# Side-chain recognition between a nanobody and a CHC2 zinc finger protein

The target is a CHC2 zinc finger domain-containing protein from Brevibacillus laterosporus.

Target sequence: MRDQLSVEDVKMNVDILDVIQEYVILRKSGRNYVGLCPFHSEKTGSFNVNQQEQFFKCFGCGEGGVVFTFLMKITSEPFAVVLKMLRERQENGIKRVTEGSIKKSTKKLPDKELHQISTSLA

Starting nanobody, numbered sequentially: QVQLQESGGGLVQAGGSLRLSCVASGRTSGIDMMVWFRQAPGKERKFVAAINDDGTNYAESVKGRFTISRDNAKNTVHLQMNSLKPEDTAVYYCHSFRWSTAEDYWGKGTQVTVSS

Predicted structure:
Amino acid sequence: MRDQLSVEDVKMNVDILDVIQEYVILRKSGRNYVGLCPFHSEKTGSFNVNQQEQFFKCFGCGEGGVVFTFLMKITSEPFAVVLKMLRERQENGIKRVTEGSIKKSTKKLPDKELHQISTSLA
Amino acid sequence: QVQLQESGGGLVQAGGSLRLSCVASGRTSGIDMMVWFRQAPGKERKFVAAINDDGTNYAESVKGRFTISRDNAKNTVHLQMNSLKPEDTAVYYCHSFRWSTAEDYWGKGTQVTVSS
């Protein structure tokens, strides 16, 4: 299968909040989830995850993006590796979510990130 | 499109106070977060304070001395700066972010100079 089809599957089935919470302690704060940024040193929580828009932004250091962006930066892995990680996660997560969870998410990546990811694959 | 304009900068002696304002105009619907940054000569731009519907947030270096606030129309943000120190000397920039388009907006900046 081609990587474009895999990106579309991830876009349809992966929630950025679920992924980021494995790396960052977040608290709900209004429409966002907030915590300490993992990409720069700070004592004040300026790292924000907007679940509705499926986007993170740190107002302290300016880093932002979607789930692919986050994973590439936190793991220091290229896009192809991150895509594989997310496919394997959703296969396991879909299986577990179907078996025991009512909180199946239909979150989607914003179209604006797909241009960034395509450029990264060049 | 959003335009941000800062005002209220100037020269003040150490220990003094200044009140900065940032007025947002244009297509401001959907803008919630307003942020102050500052940039000292030869240094990188640094976070100072932020405000949104859920609260405020401050850099450690200004906590207890600076207060960010927003008017009822949510198009004007203020930074009350008390107990100013020479190290607070910088150009202060207003910033906002539109989540739906991932667009950043910046003002032109206002100079704050704190003399000993």
């Amino acid at each position: 299968m081609r990587d474009q089809l895999s990106v579309e599957d991830v876009k349809m089935n992966v929630d950025i909040l679920d992924v980021i919470q494995e790396y960052v302690i977040l608290r709900k704060s209004g429409r966002n989830y907030v915590g300490l940024c993992p990409f720069h040193s700070e004592k004040t929580g300026s790292f924000n995850v907007n679940q509705q828009e499926q986007f993170f932004k740190c107002f302290g250091c300016g880093e932002g993006g979607v789930v692919f962006t986050f994973l590439m930066k936190i793991t220091s892995e290229p896009f192809a590796v991150v895509l594989k990680m997310l496919r394997e996660r959703q296969e396991n997560g879909i299986k577990r979510v179907t078996e025991g969870s009512i909180k199946k998410s239909t979150k989607k990546l914003p179209d604006k990130e797909l241009h960034q990811i395509s450029t990264s694959l060049a | 499109q959003v335009q941000l304009q800062e005002s209220g900068g100037g020269l003040v002696q150490a220990g003094g106070s200044l009140r900065l304002s940032c007025v947002a105009s244009g297509r401001t619907s959907g803008i919630d977060m307003m942020v102050w940054f500052r940039q000292a000569p030869g240094k990188e731009r640094k976070f100072v304070a932020a405000i949104n519907d859920d609260g405020t947030n401050y850099a450690e270096s200004v906590k207890g001395r600076f207060t960010i606030s927003r008017d009822n129309a949510k198009n004007t943000v203020h930074l009350q700066m008390n107990s100013l120190k020479p190290e607070d000397t910088a150009v202060y920039y207003c910033h906002s972010f539109r989540w739906s388009t991932a667009e950043d907006y910046w003002g032109k900046g206002t100079q704050v100079t704190v003399s000993s």

All structures and outcomes here are computed predictions, assessed at the binding interface rather than measured.

## 1. Asp54→His, His95→Gln

This mutant is far inferior to the starting nanobody by the score. In the starting design, CDR2 residue Asp54 rests against target Ser29 and Gly30, and CDR3 residue His95 against target Phe59. The mutant cannot be placed reliably, so its contacts offer no explanation.

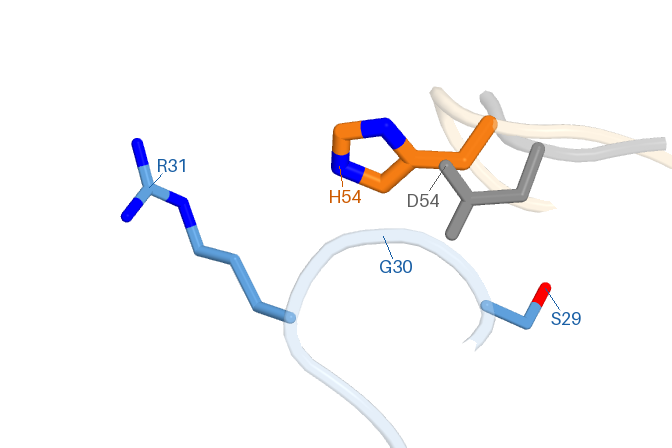
Asp54→His near target Ser29, Gly30 and Arg31, with the old side chain gray, the new one orange and target residues blue. Only one of the repeated predictions is pictured each time, with dashes for its possible hydrogen bonds; some don't hold up in repeat predictions, and the text doesn't count them.

## 2. Met33→Arg, Asp54→Gly

The pair brings a large predicted loss. In CDR1, Arg33 still meets target Phe59, but Gly54, lacking a side chain, only grazes target Ser29 and Gly30. Binder Val35 also leaves Phe59, and binder Tyr58 loses its backbone hydrogen bond to target Thr44, suggesting a wider loosening.

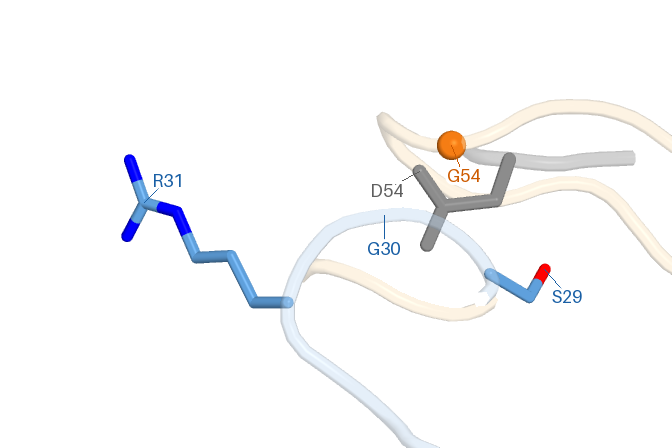
Asp54→Gly beside target Ser29, Gly30 and Arg31.

## 3. Asp32→Glu, Trp99→Glu, Ser100→Asp

This mutant is far inferior by the score and has no dependable pose. Binder Asp32 and Ser100 scarcely reach the target, whereas Trp99 lies against target Asn48, Asn50, Glu53, Phe55, Phe56, Lys57 and Phe59. Exchanging that broad ring for a carboxylate near Glu53 is the likeliest cause.

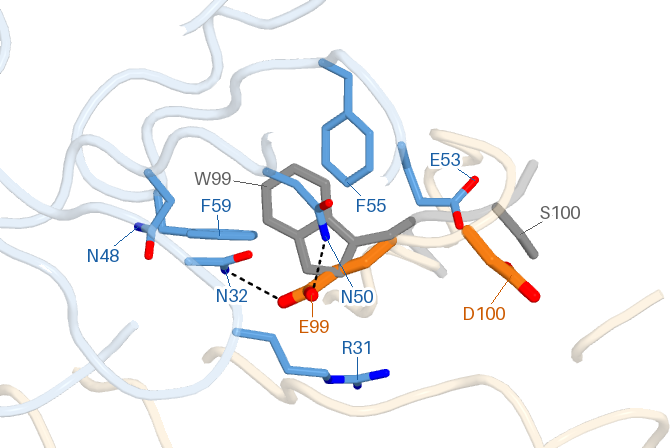
Trp99→Glu and Ser100→Asp, with target Asn48, Asn50, Glu53 and Phe55.

## 4. Val35→Thr, Asn57→Ala, Ala102→Pro

A large predicted loss follows. The more polar Thr35 gives up valine's contact with target Phe59. Ala57 loses asparagine's packing against target Thr44 and its hydrogen bond to the target's Gly45 backbone. Pro102 keeps target Phe55 while trading Lys112 for Glu113. The lost contacts plausibly account for the result.

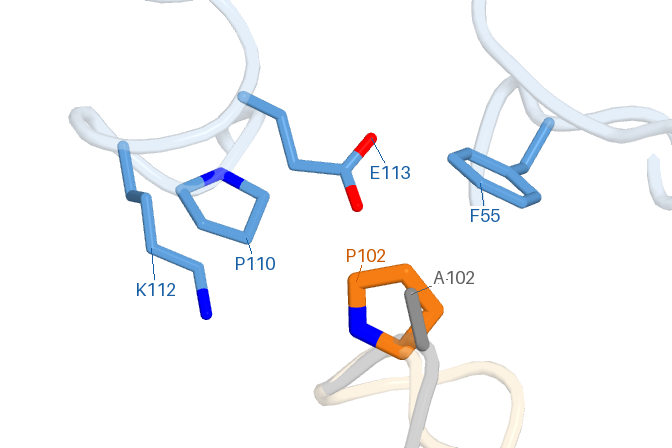
Ala102→Pro among target Phe55, Pro110, Lys112 and Glu113.

## 5. Met33→Phe, Ala102→Arg

This mutant is superior by the score and becomes the incumbent. Phe33 touches target Asn48 as well as Phe59. Arg102 stays against target Phe55 and is long enough to hydrogen-bond to the target's Glu53 backbone. Binder Trp99 leaves Phe59 but gains a hydrogen bond to target Asn32 and contact with Val49. Either mutation could be responsible.

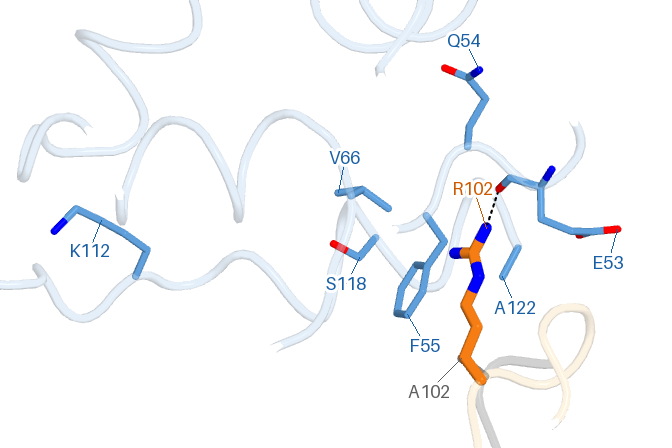
Ala102→Arg near target Glu53, Gln54 and Phe55.

## 6. Ile31→Asp, Asn52→Asp

The result is a predicted loss. Binder position 31 has no persistent contact before or after, and Asp52, like asparagine, only brushes target Asn32. Neither new charge finds a partner, while binder Phe97 slips off target Phe59 and Trp99 off target Val49, hinting at an indirect effect.

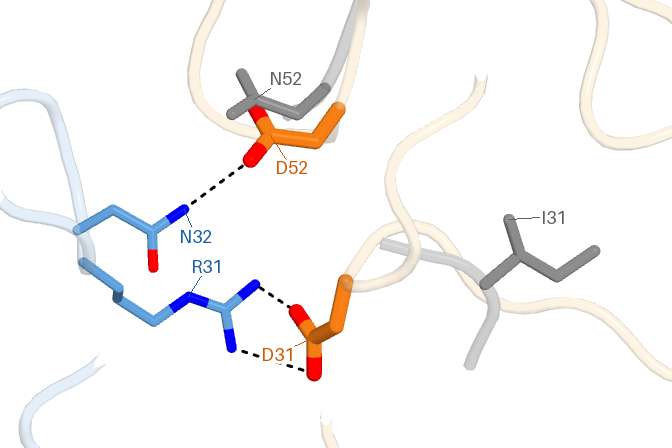
Asn52→Asp and Ile31→Asp near target Arg31 and Asn32.

## 7. Ser29→Ile, Ile31→Asp

By the score, this mutant is inferior to the incumbent. Neither CDR1 position holds a lasting contact in either form, so direct interactions do not explain it. Binder Trp99 does lose its hold on target Asn32 and Val49.

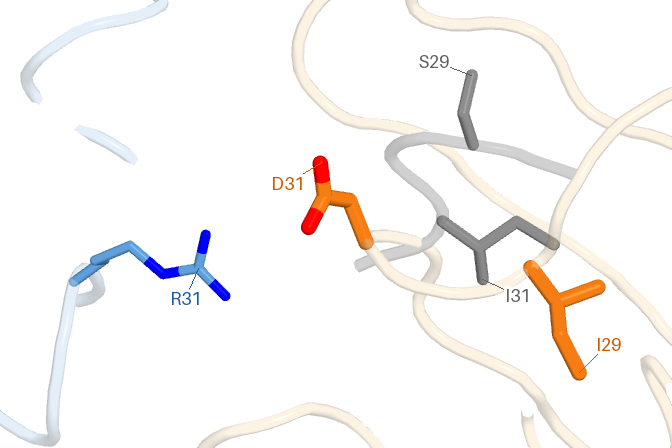
Ile31→Asp and Ser29→Ile, shown with target Arg31.

## 8. Trp99→Tyr, Ser100→Arg

These CDR3 mutations give a predicted loss. Tyr99 preserves the hydrogen bond to target Asn32 but no longer covers target Asn48, Val49, Phe56 or Lys57. Arg100, like serine, hardly reaches target Glu53. The smaller ring probably fills this site less completely.

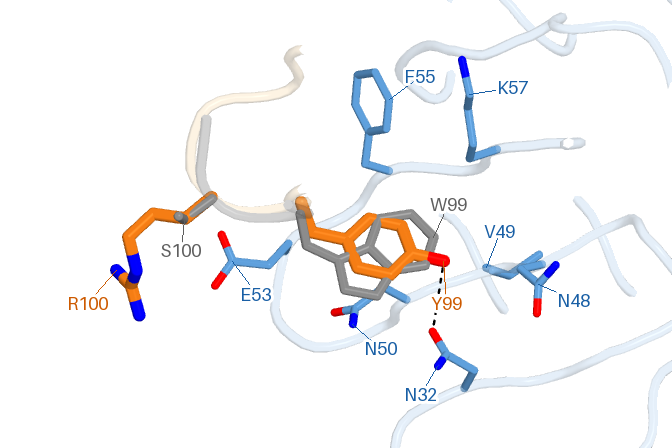
Trp99→Tyr and Ser100→Arg, with target Asn32, Asn48, Glu53, Phe55 and Lys57.

## 9. Trp99→Ser, Ser100→Ala

The mutant is far inferior by the score, and no reliable pose emerges. Binder Ser100 has little contact to lose, but serine at 99 cannot span the target surface around Phe55 as tryptophan does. Together with the glutamate and tyrosine mutants, this suggests a need for a large aromatic ring.

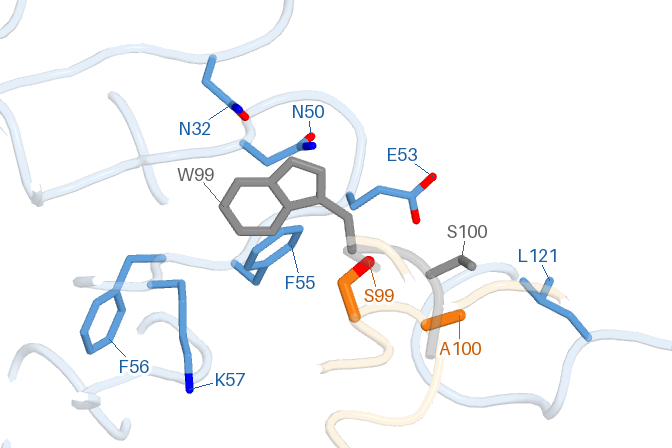
Trp99→Ser and Ser100→Ala, with target Asn50, Phe55, Phe56 and Lys57.

## 10. Gly30→Ser, Phe33→Gln

A predicted loss results. Binder position 30 stays clear of the target, and Gln33 retains target Phe59 but not Asn48. Binder Trp99 returns to Phe59 at the expense of target Asn32 and Val49, a rearrangement that may contribute.

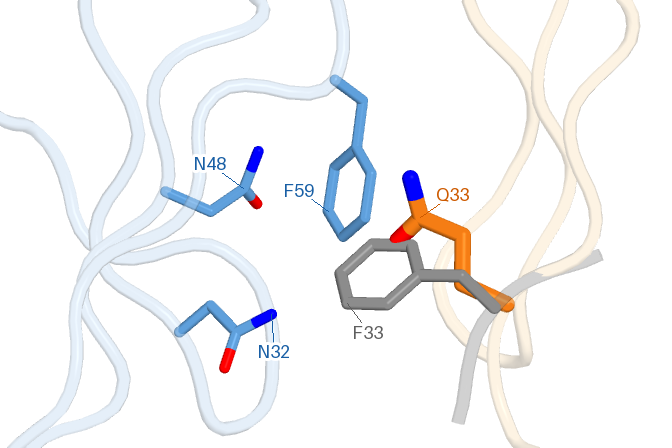
Phe33→Gln beside target Asn32, Asn48 and Phe59.

## 11. Asn52→Asp, Gly55→Ala, Asp104→Glu

Together these yield a predicted gain, and all are carried into the new incumbent. Asp52 now forms a salt bridge with target Arg31 and a hydrogen bond to target Asn32. The methyl of Ala55 reaches target Ser29, and Glu104 maintains aspartate's salt bridge with target Lys57. Binder Asp32 also pairs with Arg31. Since Asp52 makes no such bridge in mutant 6, its benefit seems to depend on its neighbours.

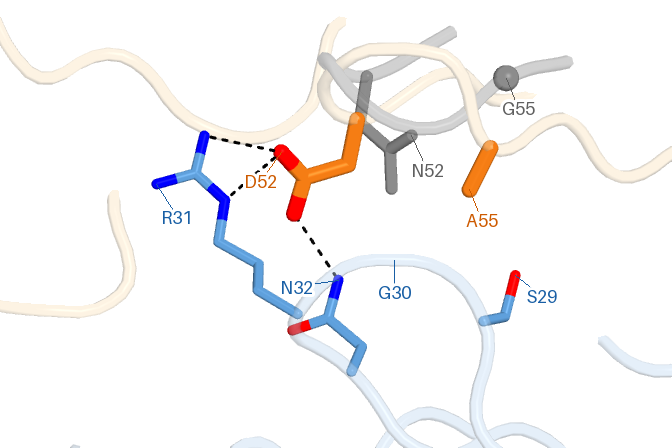
Asn52→Asp and Gly55→Ala facing target Ser29, Gly30, Arg31 and Asn32.

## 12. Asp52→Tyr, Ser100→Arg

This mutant is inferior by the score. Tyr52 lies against target Arg31 and hydrogen-bonds to target Asn32, but a neutral ring cannot keep the salt bridge. Arg100 now touches target Glu53 without forming an ion pair. Either change could carry the cost.

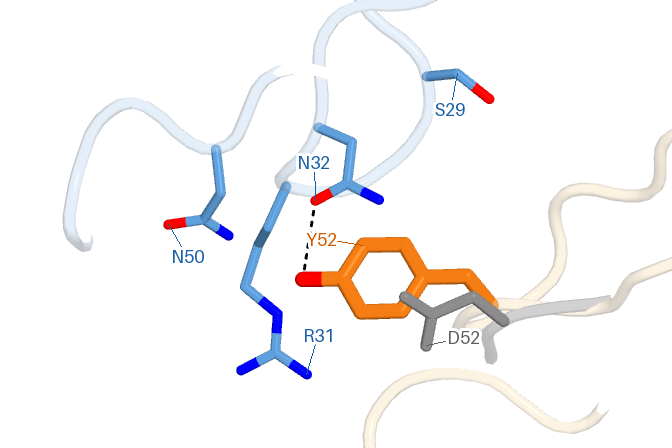
Asp52→Tyr beside target Arg31, Asn32 and Asn50.

## 13. Ala50→His, Glu104→Leu

The predicted loss is large. His50, replacing a CDR2 alanine with no stable contact, only skims target Gly45 and Asn48. Leu104 forfeits the salt bridge to target Lys57, and binder Phe33 and Trp99 lose interactions with target Asn32. The abandoned lysine is a likely cause, though histidine's bulk may also matter.

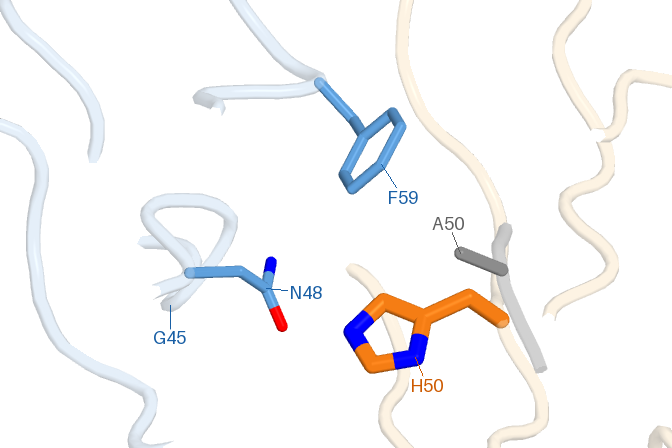
Ala50→His near target Gly45, Asn48 and Phe59.

## 14. Phe33→Leu, Asp52→Thr

By the score, this pair is far inferior. Leu33 keeps target Phe59 but releases Asn32 and Asn48. Short, neutral Thr52 loses both the salt bridge to target Arg31 and the hydrogen bond to Asn32, and binder Trp99 loses its Asn32 bond too. The combined retreat from this polar patch probably explains the drop.

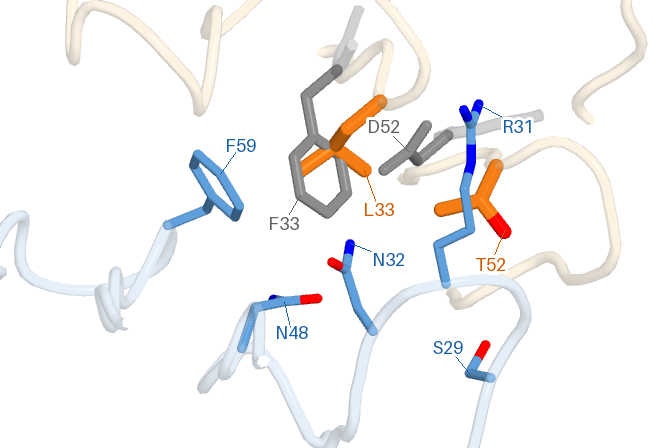
Phe33→Leu and Asp52→Thr, with target Arg31, Asn32, Asn48 and Phe59.

## 15. Phe33→Thr, His95→Met

This mutant is superior by the score and replaces the incumbent. Thr33 touches only target Phe59, giving up Asn32 and Asn48, while Met95 takes over histidine's contact with that ring. Binder Trp99 regains Phe59 and loses its hydrogen bond to Asn32. Flexible, nonpolar methionine may suit the phenylalanine better, although neither mutation is tested alone.

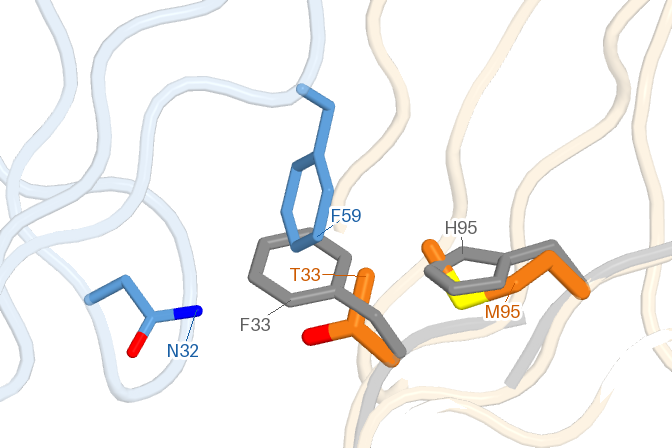
Phe33→Thr and His95→Met with target Asn32 and Phe59, the old binder overlaid on the new pose.

## 16. Ile31→Val, Arg102→Gln

The score is essentially unchanged, and the incumbent stays. Val31 loses isoleucine's faint contact with target Arg31. Gln102 remains against target Phe55 without the hydrogen bond to the target's Glu53 backbone, which therefore appears dispensable here.

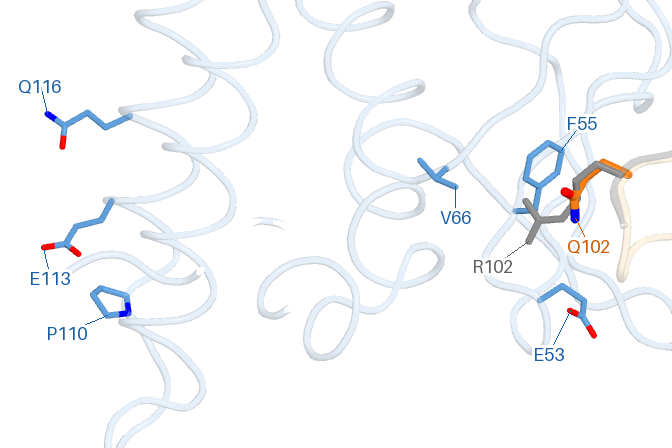
Arg102→Gln near target Glu53, Phe55 and Val66.

## 17. Ile31→Asp, Thr33→Gln

Neither a gain nor a loss is predicted, so the incumbent is retained. Gln33 keeps target Phe59 and adds a hydrogen bond to target Asn32, while Asp31 approaches the like-charged target Glu53. Binder Asp32 loses its salt bridge to target Arg31, and binder Asp52 swaps its Asn32 bond for one to the Arg31 backbone. These exchanges may cancel.

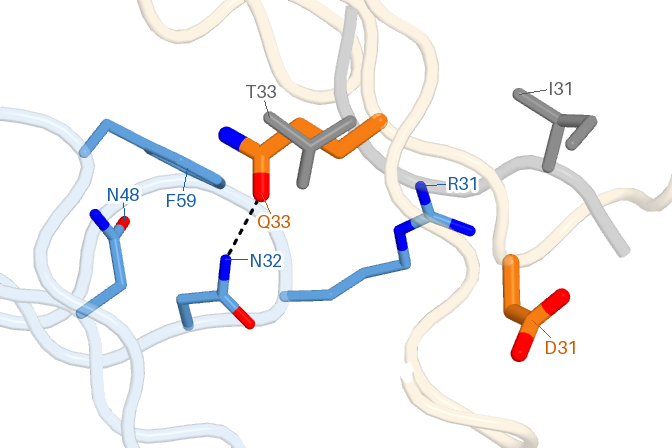
Thr33→Gln and Ile31→Asp, with target Arg31, Asn32 and Phe59.

## 18. Thr33→Ser, Asp52→Tyr

This mutant is about level with the incumbent by the score and is not adopted. Ser33 still touches target Phe59. Tyr52 lies against target Arg31 and Asn32 and hydrogen-bonds to target Asn50, while binder positions 32 and 52 lose their Arg31 salt bridges. Ring packing and the new bond may compensate in this setting, unlike in mutant 12.

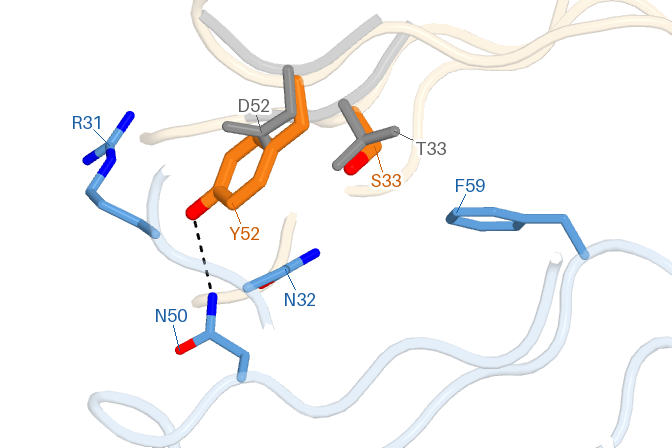
Asp52→Tyr and Thr33→Ser, with target Arg31, Asn32, Asn50 and Phe59.

## What the target asks of a binder

The best design overall is mutant 15, carrying Met33→Thr, Asn52→Asp, Gly55→Ala, His95→Met, Ala102→Arg and Asp104→Glu. It is far superior to the start by the score, with a confidently predicted interface.

Final sequence: QVQLQESGGGLVQAGGSLRLSCVASGRTSGIDTMVWFRQAPGKERKFVAAIDDDATNYAESVKGRFTISRDNAKNTVHLQMNSLKPEDTAVYYCMSFRWSTREEYWGKGTQVTVSS

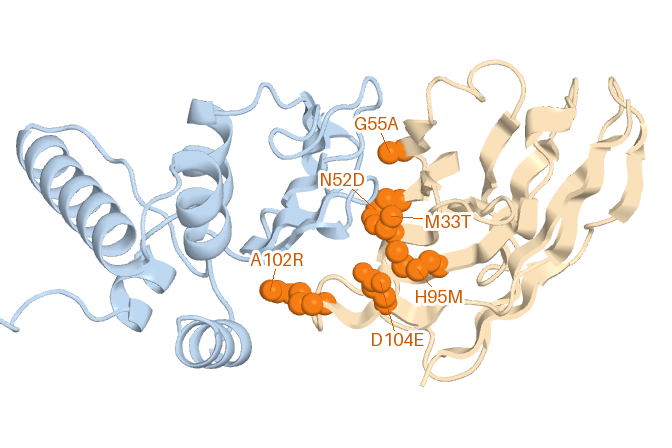
The final complex, with the target pale blue, the binder pale orange and side chains that differ from the start as orange spheres.

The predictions favor a largely nonpolar cradle for target Phe59, built from binder Val35, Phe37, Phe47, Met95 and Phe97, with Trp99 spreading across the target strands around Phe55. Binder position 33 borders this cradle but need not be aromatic: threonine, serine and glutamine all serve alongside Met95.

Around this core, they favor acidic partners for the target's positive charges: binder Glu104 for Lys57, and binder Asp32, Asp52 and Asp53 for Arg31, although tyrosine can substitute at 52 in one setting. Binder Ala55 meets target Ser29, Asn57 bonds to the target's Gly45 backbone, and arginine or glutamine at 102 covers target Phe55.

The changes to avoid, each seen only alongside other mutations, are shrinking Trp99, removing the charge at 104, putting threonine at 52, and disturbing Val35, Asp54 or Asn57.